Antibody variants against a cupin domain protein

Our target is a cupin domain protein: MFENDKVQVAHITLKPGEQLKKHVTPRDVLFYVLEGTGIVEIGEEKKEVGKDTLIGSPAKIPHRWYNQSAGTLTVLLLKLS

We start from this antibody Fv, numbered sequentially along each chain: VH: QVQLVQSGAEVKKPGSSVKVSCKASGGSFTDYFIHWVRQAPGQGLEWIGRIDPNDGETNYNQKFKGRATITADKSTSTAYMELSSLRSEDTAVYYCARYGGILRGESGYWGQGTLVTVSS VL: QIQLTQSPSSLSASVGDRVTITCSASSSVLYMYWYQQKPGKAPKAWIYYTSRLDSGVPSRFSGSGSGTDYTLTISSLQPEDFATYYCQQGYIDTFTFGGGTKVEIK

Structure prediction before any mutation:
């Protein structure tokens, strides 16, 4: 995990069948898929995304991740100020 | 290009039910929540509920819980809204809609509307 | 359930005027949608996520706000902008509309 006054960097790892519960963050978030395939939900839309995909998630808009694949999903998370 | 096409107008008696359909064409049906909204003559918009077509999960306006049933059929890319125990106050244009967003970069879309008239 | 109060309920304005419509929530919400509706037609998506213009919406429109107070602004009203505007909140899986603001030509 990396953090300064402009950005916080972490990652999310989901085993097959796991999900990141729907939640809201006060900061804009960037997601970057490092490995695997997952479904991202932002607001009222969903998309299946794979390795090397960058996804923006605006502050205050609910987001959720699902791993419905057979492999591990690893997503880099950047919280922006 | 995605379109939402609704079933035709209906005239119903009090106490009966109505089922309105909303067929999505173009694009992926399961990638979007489908919302149902109504508008009584001369009145504003009223949210009824929504469905995730992928797994059938629904959320309802509490006002309609127990009377409204929203379903989806993935094989036909069609969502449905059924309203039971109809009253004259249920006379309205019923819309289905899906929302745009930044994830797919697409506009929100509304169906053309379905007039439901409840009269004795 | 969250109540949305739009103000004013109607207004008259001239072409070229700056118009501001407010939408106040009974408790804090996360973001606001806005819709434009002309008589006899389905609503059109207009602004999403508080401030983002839907496709094809002219840049004279803007949205802002947070918490309980949100606005839609038209910087220079045009003839095609005469319509009713609705706000809608989307607080986690629950959606409600404001009562609408009718914008009429003076």

All structures and binding outcomes here are computed predictions, not measurements.

We begin by changing heavy-chain glutamate 57 to aspartate. Predicted binding is far weaker, so the starting design remains the parent, our running best. Glu57, in CDR-H2, only grazes the target's Arg64, and with aspartate the antibody cannot be placed reliably. The shorter acid may not reach the arginine, though so faint a contact hardly explains the loss.

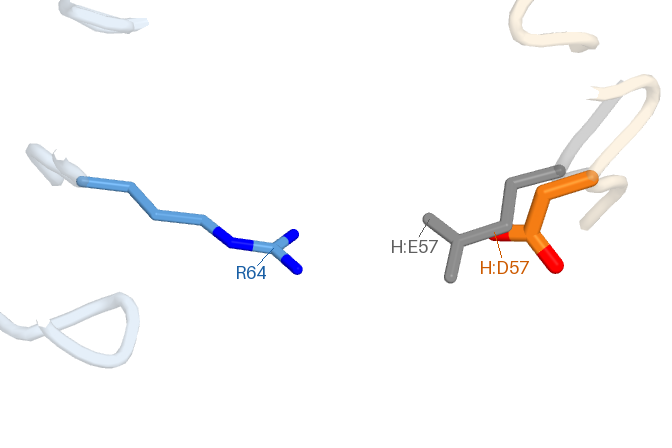
Heavy-chain glutamate 57 to aspartate, overlaid on the parent's pose near target Arg64, with the old side chain gray, the new one orange and the target blue. Dashes in these pictures mark polar contacts in a single prediction; the discussion ignores those that don't recur across predictions.

Next we pair heavy-chain glycine 101 to asparagine with light-chain tyrosine 31 to glutamine. This weakens predicted binding greatly, and we keep neither mutation. Gly101, in CDR-H3, brushes target Glu45, while Tyr31, in CDR-L1, rests against target Ile61 and Pro62. The variant yields no trustworthy complex, and either lost ring packing or lost glycine flexibility could be responsible.

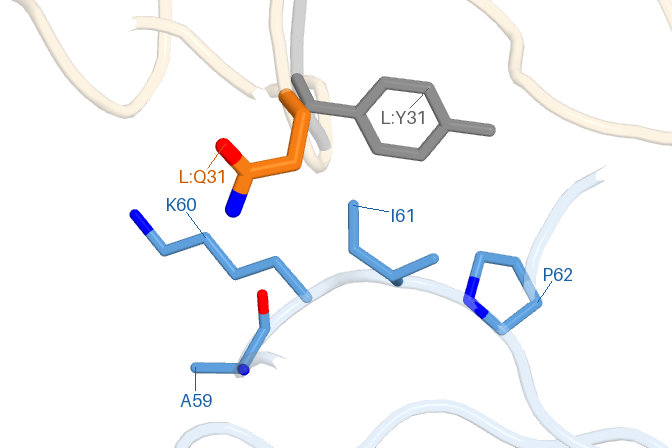
Light-chain tyrosine 31 to glutamine, overlaid on the parent's pose beside target Lys60, Ile61 and Pro62.

Now take heavy-chain phenylalanine 33 to tyrosine. Predicted binding is stronger, and this becomes the parent. Both rings, sitting in CDR-H1, lie against target Glu41 and Glu44. Tyrosine adds hydrogen bonds to target Glu41 and Arg64, although a backbone bond to Glu44 drops out. In this setting, the hydroxyl seems to suit its charged surroundings.

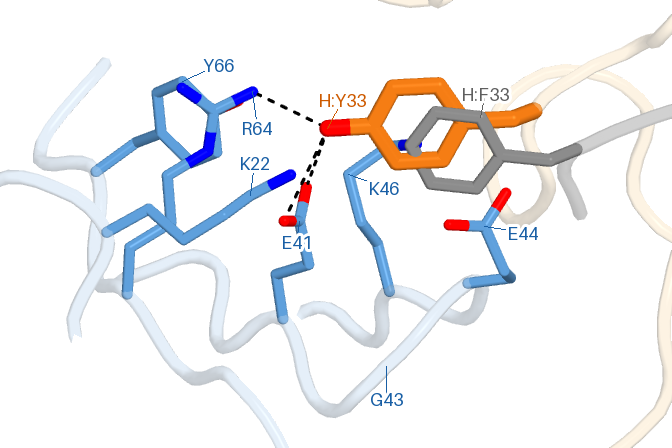
Heavy-chain phenylalanine 33 to tyrosine, among target Lys22, Glu41, Glu44 and Arg64.

In CDR-H3, we change heavy-chain leucine 103 to tyrosine. The prediction is for much weaker binding, so leucine stays. Leu103 nestles among target Val40, Ile42, Glu45, Lys46 and Lys47, and its backbone hydrogen-bonds to Glu45. With tyrosine, the binding mode becomes uncertain. Perhaps the long, rigid ring cannot fit where a compact, branched hydrophobe does.

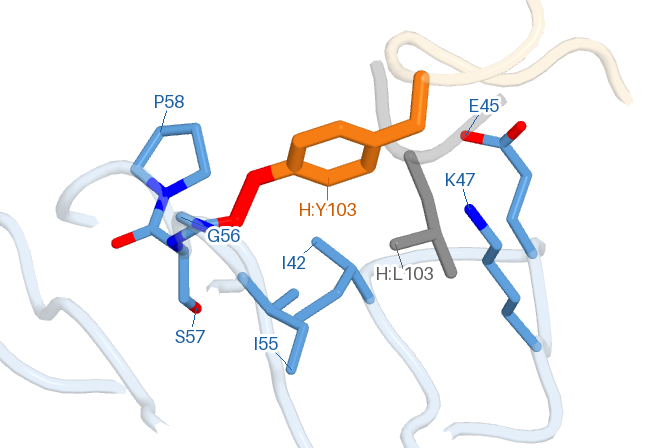
Heavy-chain leucine 103 to tyrosine, near target Ile42, Glu45, Lys47 and Ile55.

The following step combines heavy-chain isoleucine 102 to methionine with leucine 103 to aspartate. Predicted binding falls steeply, and the parent stands. Ile102 normally touches target Ile42 and Pro58, with a backbone hydrogen bond to Glu45, but the variant has no dependable placement. An aspartate at 103, beside hydrophobic residues and another acid, is plausibly costly, though we cannot separate the two mutations.

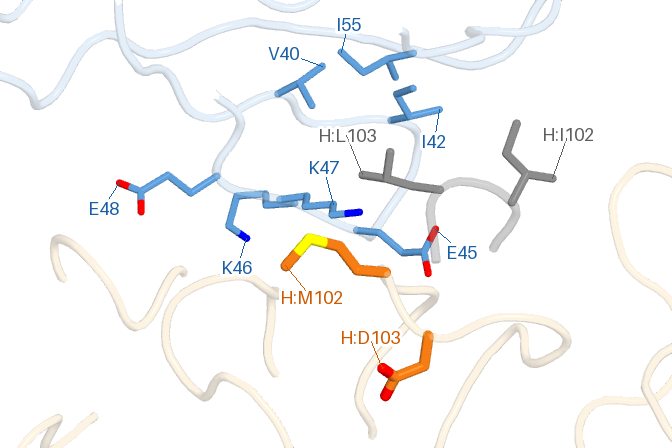
Heavy-chain isoleucine 102 to methionine and leucine 103 to aspartate, overlaid on the parent's pose near target Val40, Ile42 and Glu45.

Over in CDR-H2, we take heavy-chain asparagine 54 to phenylalanine. Predicted binding is far stronger, and we carry this forward. Asparagine merely skims target Lys46 and Gln68, whereas phenylalanine packs against both and reaches target Ile39 and Tyr66. The ring probably covers nonpolar surface that the small amide leaves exposed. Elsewhere, heavy-chain His35 gains packing against target Glu44 as heavy-chain Tyr99 loses it.

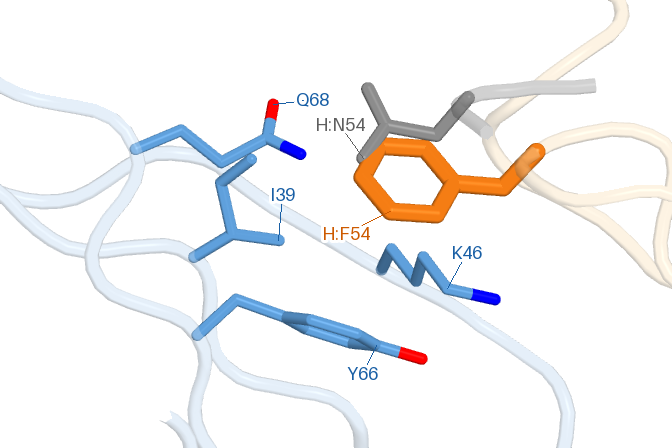
Heavy-chain asparagine 54 to phenylalanine, with target Ile39, Lys46, Tyr66 and Gln68.

Then come two CDR-H3 mutations, heavy-chain tyrosine 99 to proline and serine 107 to lysine. Together they strengthen predicted binding, and both enter the parent. Proline sits against target Glu44, which the tyrosine now scarcely reaches, and light-chain Tyr31 picks up target Lys60. Neither residue at 107 makes a consistent target contact. Proline may help shape the loop, but the gain belongs to the pair.

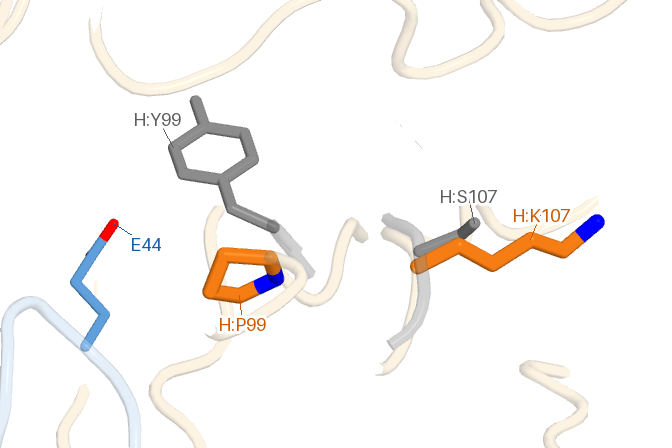
Heavy-chain tyrosine 99 to proline and serine 107 to lysine, with target Glu44.

We now try heavy-chain phenylalanine 54 to valine with leucine 103 to asparagine. Binding is predicted to be far weaker, and we drop both. No convincing complex emerges. Valine may be too small to span the target's Ile39 and Tyr66 patch, and asparagine too polar for its Val40 and Ile42, so two hydrophobic contacts are at risk together.

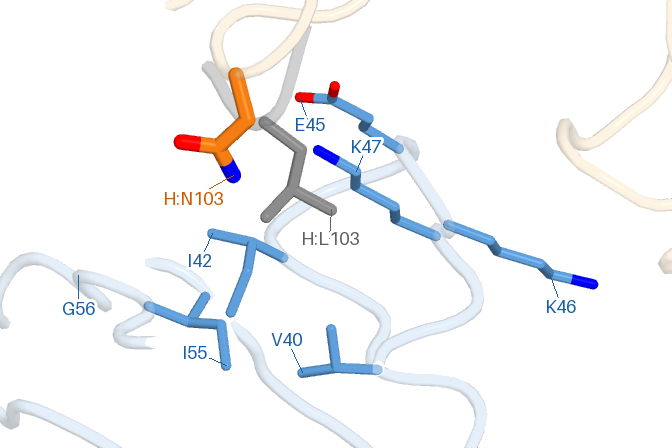
Heavy-chain leucine 103 to asparagine, near target Val40, Ile42, Glu45 and Lys47.

Consider heavy-chain tyrosine 33 to tryptophan together with leucine 103 to arginine. Again predicted binding is much weaker, leaving the parent in place. Tryptophan still touches target Glu44 but lacks the hydrogen bonds that Tyr33 now makes to target Lys22, Glu41 and Arg64. Arginine forms a salt bridge with target Glu45, yet gives up leucine's packing and brings positive charge close to target Lys47. Heavy-chain Asp31 and Arg104 and light-chain Leu30 lose packing too. The new salt bridge apparently cannot pay for all that.

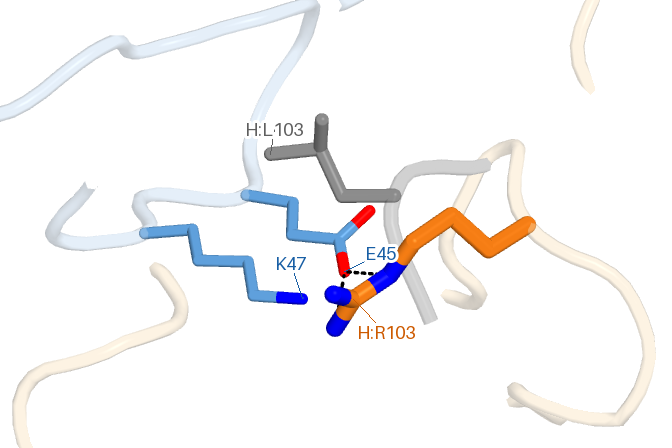
Heavy-chain leucine 103 to arginine, with the parent overlaid on the new pose beside target Glu45 and Lys47.

Turning to CDR-L3, we change light-chain phenylalanine 95 to serine. Predicted binding is essentially unchanged, and we keep the parent. The ring has only a glancing contact with target Glu44, and serine has no steady partner. Light-chain Tyr31 also lets go of target Lys60. This ring seems to contribute little to the interface.

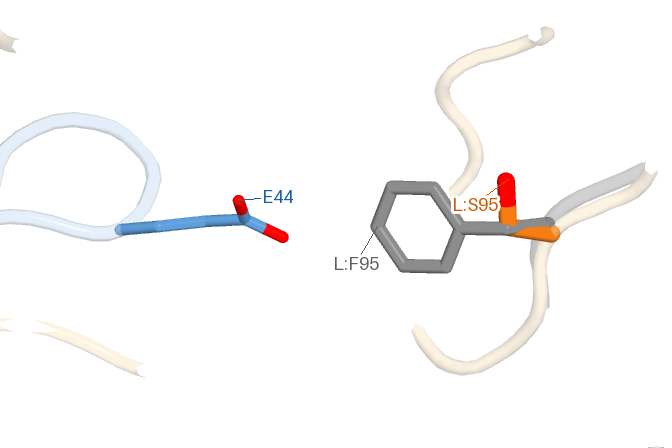
Light-chain phenylalanine 95 to serine, near target Glu44.

In CDR-L2, light-chain tyrosine 49 to methionine leaves predicted binding about level, and is not adopted. Tyrosine leans on target Ile61, and methionine on target Pro58. Light-chain Tyr31 gains a hydrogen bond to the backbone of target Ala59 but loses Pro62, while light-chain Leu30 loses target Val24. These exchanges may simply cancel.

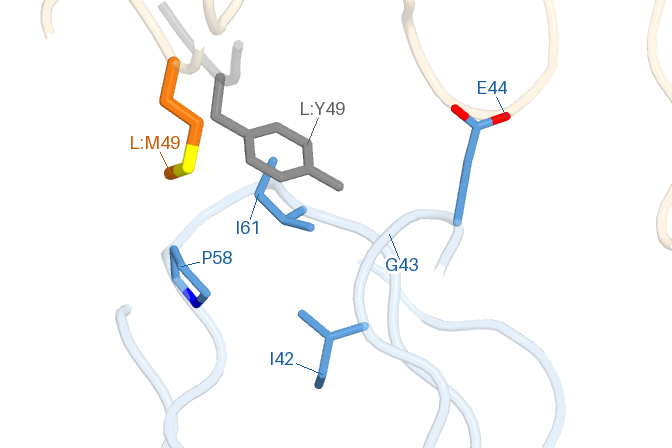
Light-chain tyrosine 49 to methionine, near target Ile42, Pro58 and Ile61.

Another step joins heavy-chain tyrosine 32 to arginine with arginine 104 to tyrosine. Predicted binding is weaker, so neither is retained. Both positions still pack against target Glu45, but Tyr32's hydrogen bond and Arg104's salt bridge to that acid disappear. Tyr104 preserves the backbone-mediated bonds with target Glu45 and Lys46, while heavy-chain Asp31 and Leu103 each shed some packing. Poorer polar pairing with Glu45 is a likely cause, though neither mutation is tested alone.

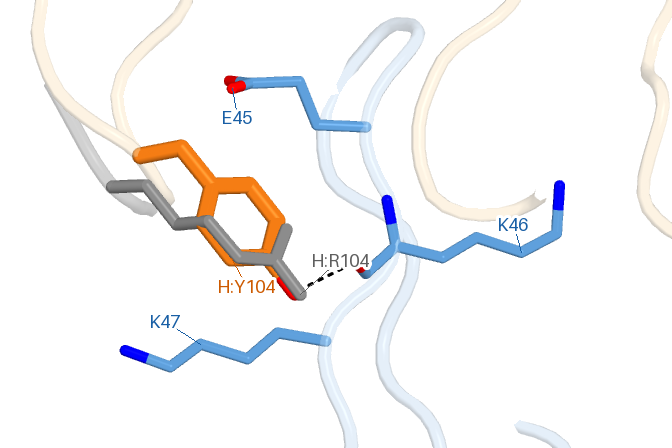
Heavy-chain arginine 104 to tyrosine, beside target Glu45, Lys46 and Lys47.

Suppose we return heavy-chain tyrosine 33 to phenylalanine. Predicted binding hardly moves, and tyrosine stays. The hydrogen bonds to target Lys22, Glu41 and Arg64 vanish, while ring packing and a backbone bond to target Glu44 remain. So the hydroxyl's earlier advantage seems to depend on the surrounding design, in a way the contacts do not explain.

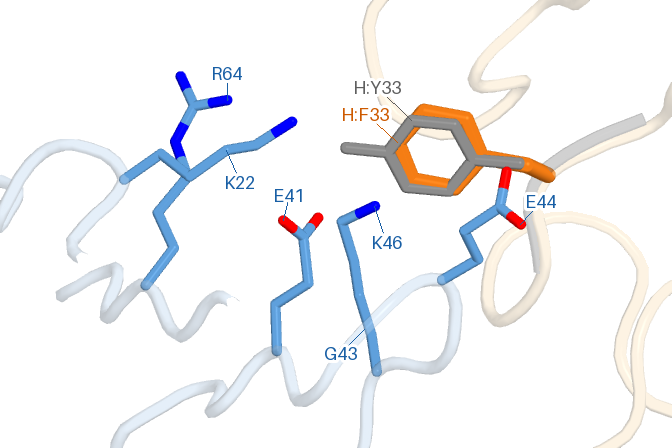
Heavy-chain tyrosine 33 to phenylalanine, among target Lys22, Glu41, Glu44 and Arg64.

Nearby in CDR-H1, we change heavy-chain aspartate 31 to serine. The variant ties with the parent in predicted binding and is set aside. Serine loses packing against target Lys46 but keeps the backbone-to-backbone hydrogen bond, which may be what matters here. Meanwhile, light-chain Tyr33 gains a hydrogen bond to target Glu44, and light-chain Tyr31 releases target Lys60.

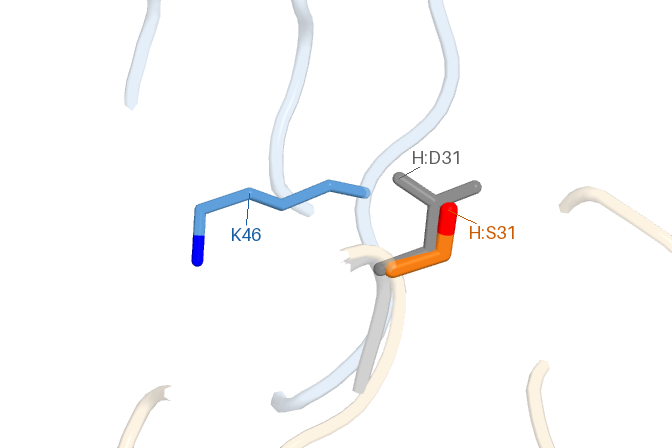
Heavy-chain aspartate 31 to serine, beside target Lys46.

Now we combine heavy-chain histidine 35 to asparagine with phenylalanine 54 to tyrosine. Predicted binding is about the same, so the parent holds. Asn35, in CDR-H1, keeps histidine's hydrogen bond to target Glu44 without its packing. Tyr54 still covers target Ile39, Lys46 and Tyr66, though not Gln68. Heavy-chain Arg104 and light-chain Tyr31 lose some packing, but the preserved hydrogen bond and ring appear sufficient.

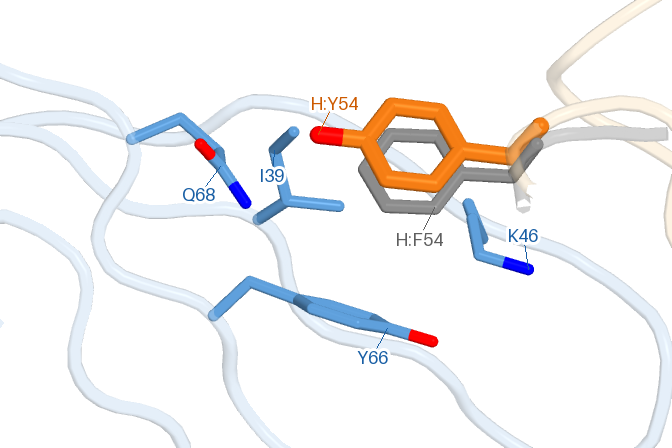
Heavy-chain phenylalanine 54 to tyrosine, with target Ile39, Lys46, Tyr66 and Gln68.

The best design overall therefore carries heavy-chain Tyr33, Phe54, Pro99 and Lys107. Its interface is confidently modelled, and its predicted binding is far stronger than at the start. Here is its sequence: VH: QVQLVQSGAEVKKPGSSVKVSCKASGGSFTDYYIHWVRQAPGQGLEWIGRIDPFDGETNYNQKFKGRATITADKSTSTAYMELSSLRSEDTAVYYCARPGGILRGEKGYWGQGTLVTVSS VL: QIQLTQSPSSLSASVGDRVTITCSASSSVLYMYWYQQKPGKAPKAWIYYTSRLDSGVPSRFSGSGSGTDYTLTISSLQPEDFATYYCQQGYIDTFTFGGGTKVEIK

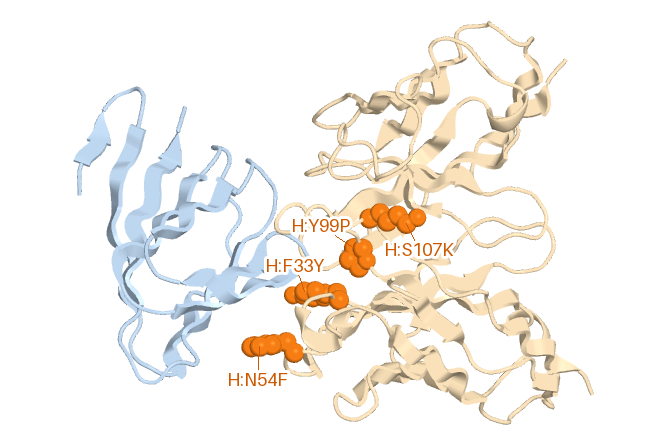
The whole final complex, with the target pale blue, the antibody pale orange and side chains that differ from the start as orange spheres.

So what does this target want? The predictions favor heavy-chain loops gripping the target's stretch from Ile39 to Lys47, with an aromatic ring at heavy-chain 54 over target Ile39 and Tyr66, and leucine at heavy-chain 103 against target Val40 and Ile42. Around these, they favor polar partners for the target's charges: heavy-chain Tyr32 and Arg104 for Glu45, Arg50 and a hydrogen-bonding residue at 35 for Glu44, and Glu57, which in the best design forms a salt bridge with target Arg64. Either tyrosine or phenylalanine serves at heavy-chain 33, and Pro99 with Lys107 is favored as a pair. Heavy-chain 31 and light-chain 49 and 95 tolerate the replacements tried.

The predictions argue against shortening heavy-chain Glu57, stripping polar partners from target Glu45, or replacing heavy-chain Gly101 and light-chain Tyr31 together with amides. Above all, they disfavor every variant with a bulky, polar or charged replacement for heavy-chain Leu103, although only tyrosine is tested there on its own.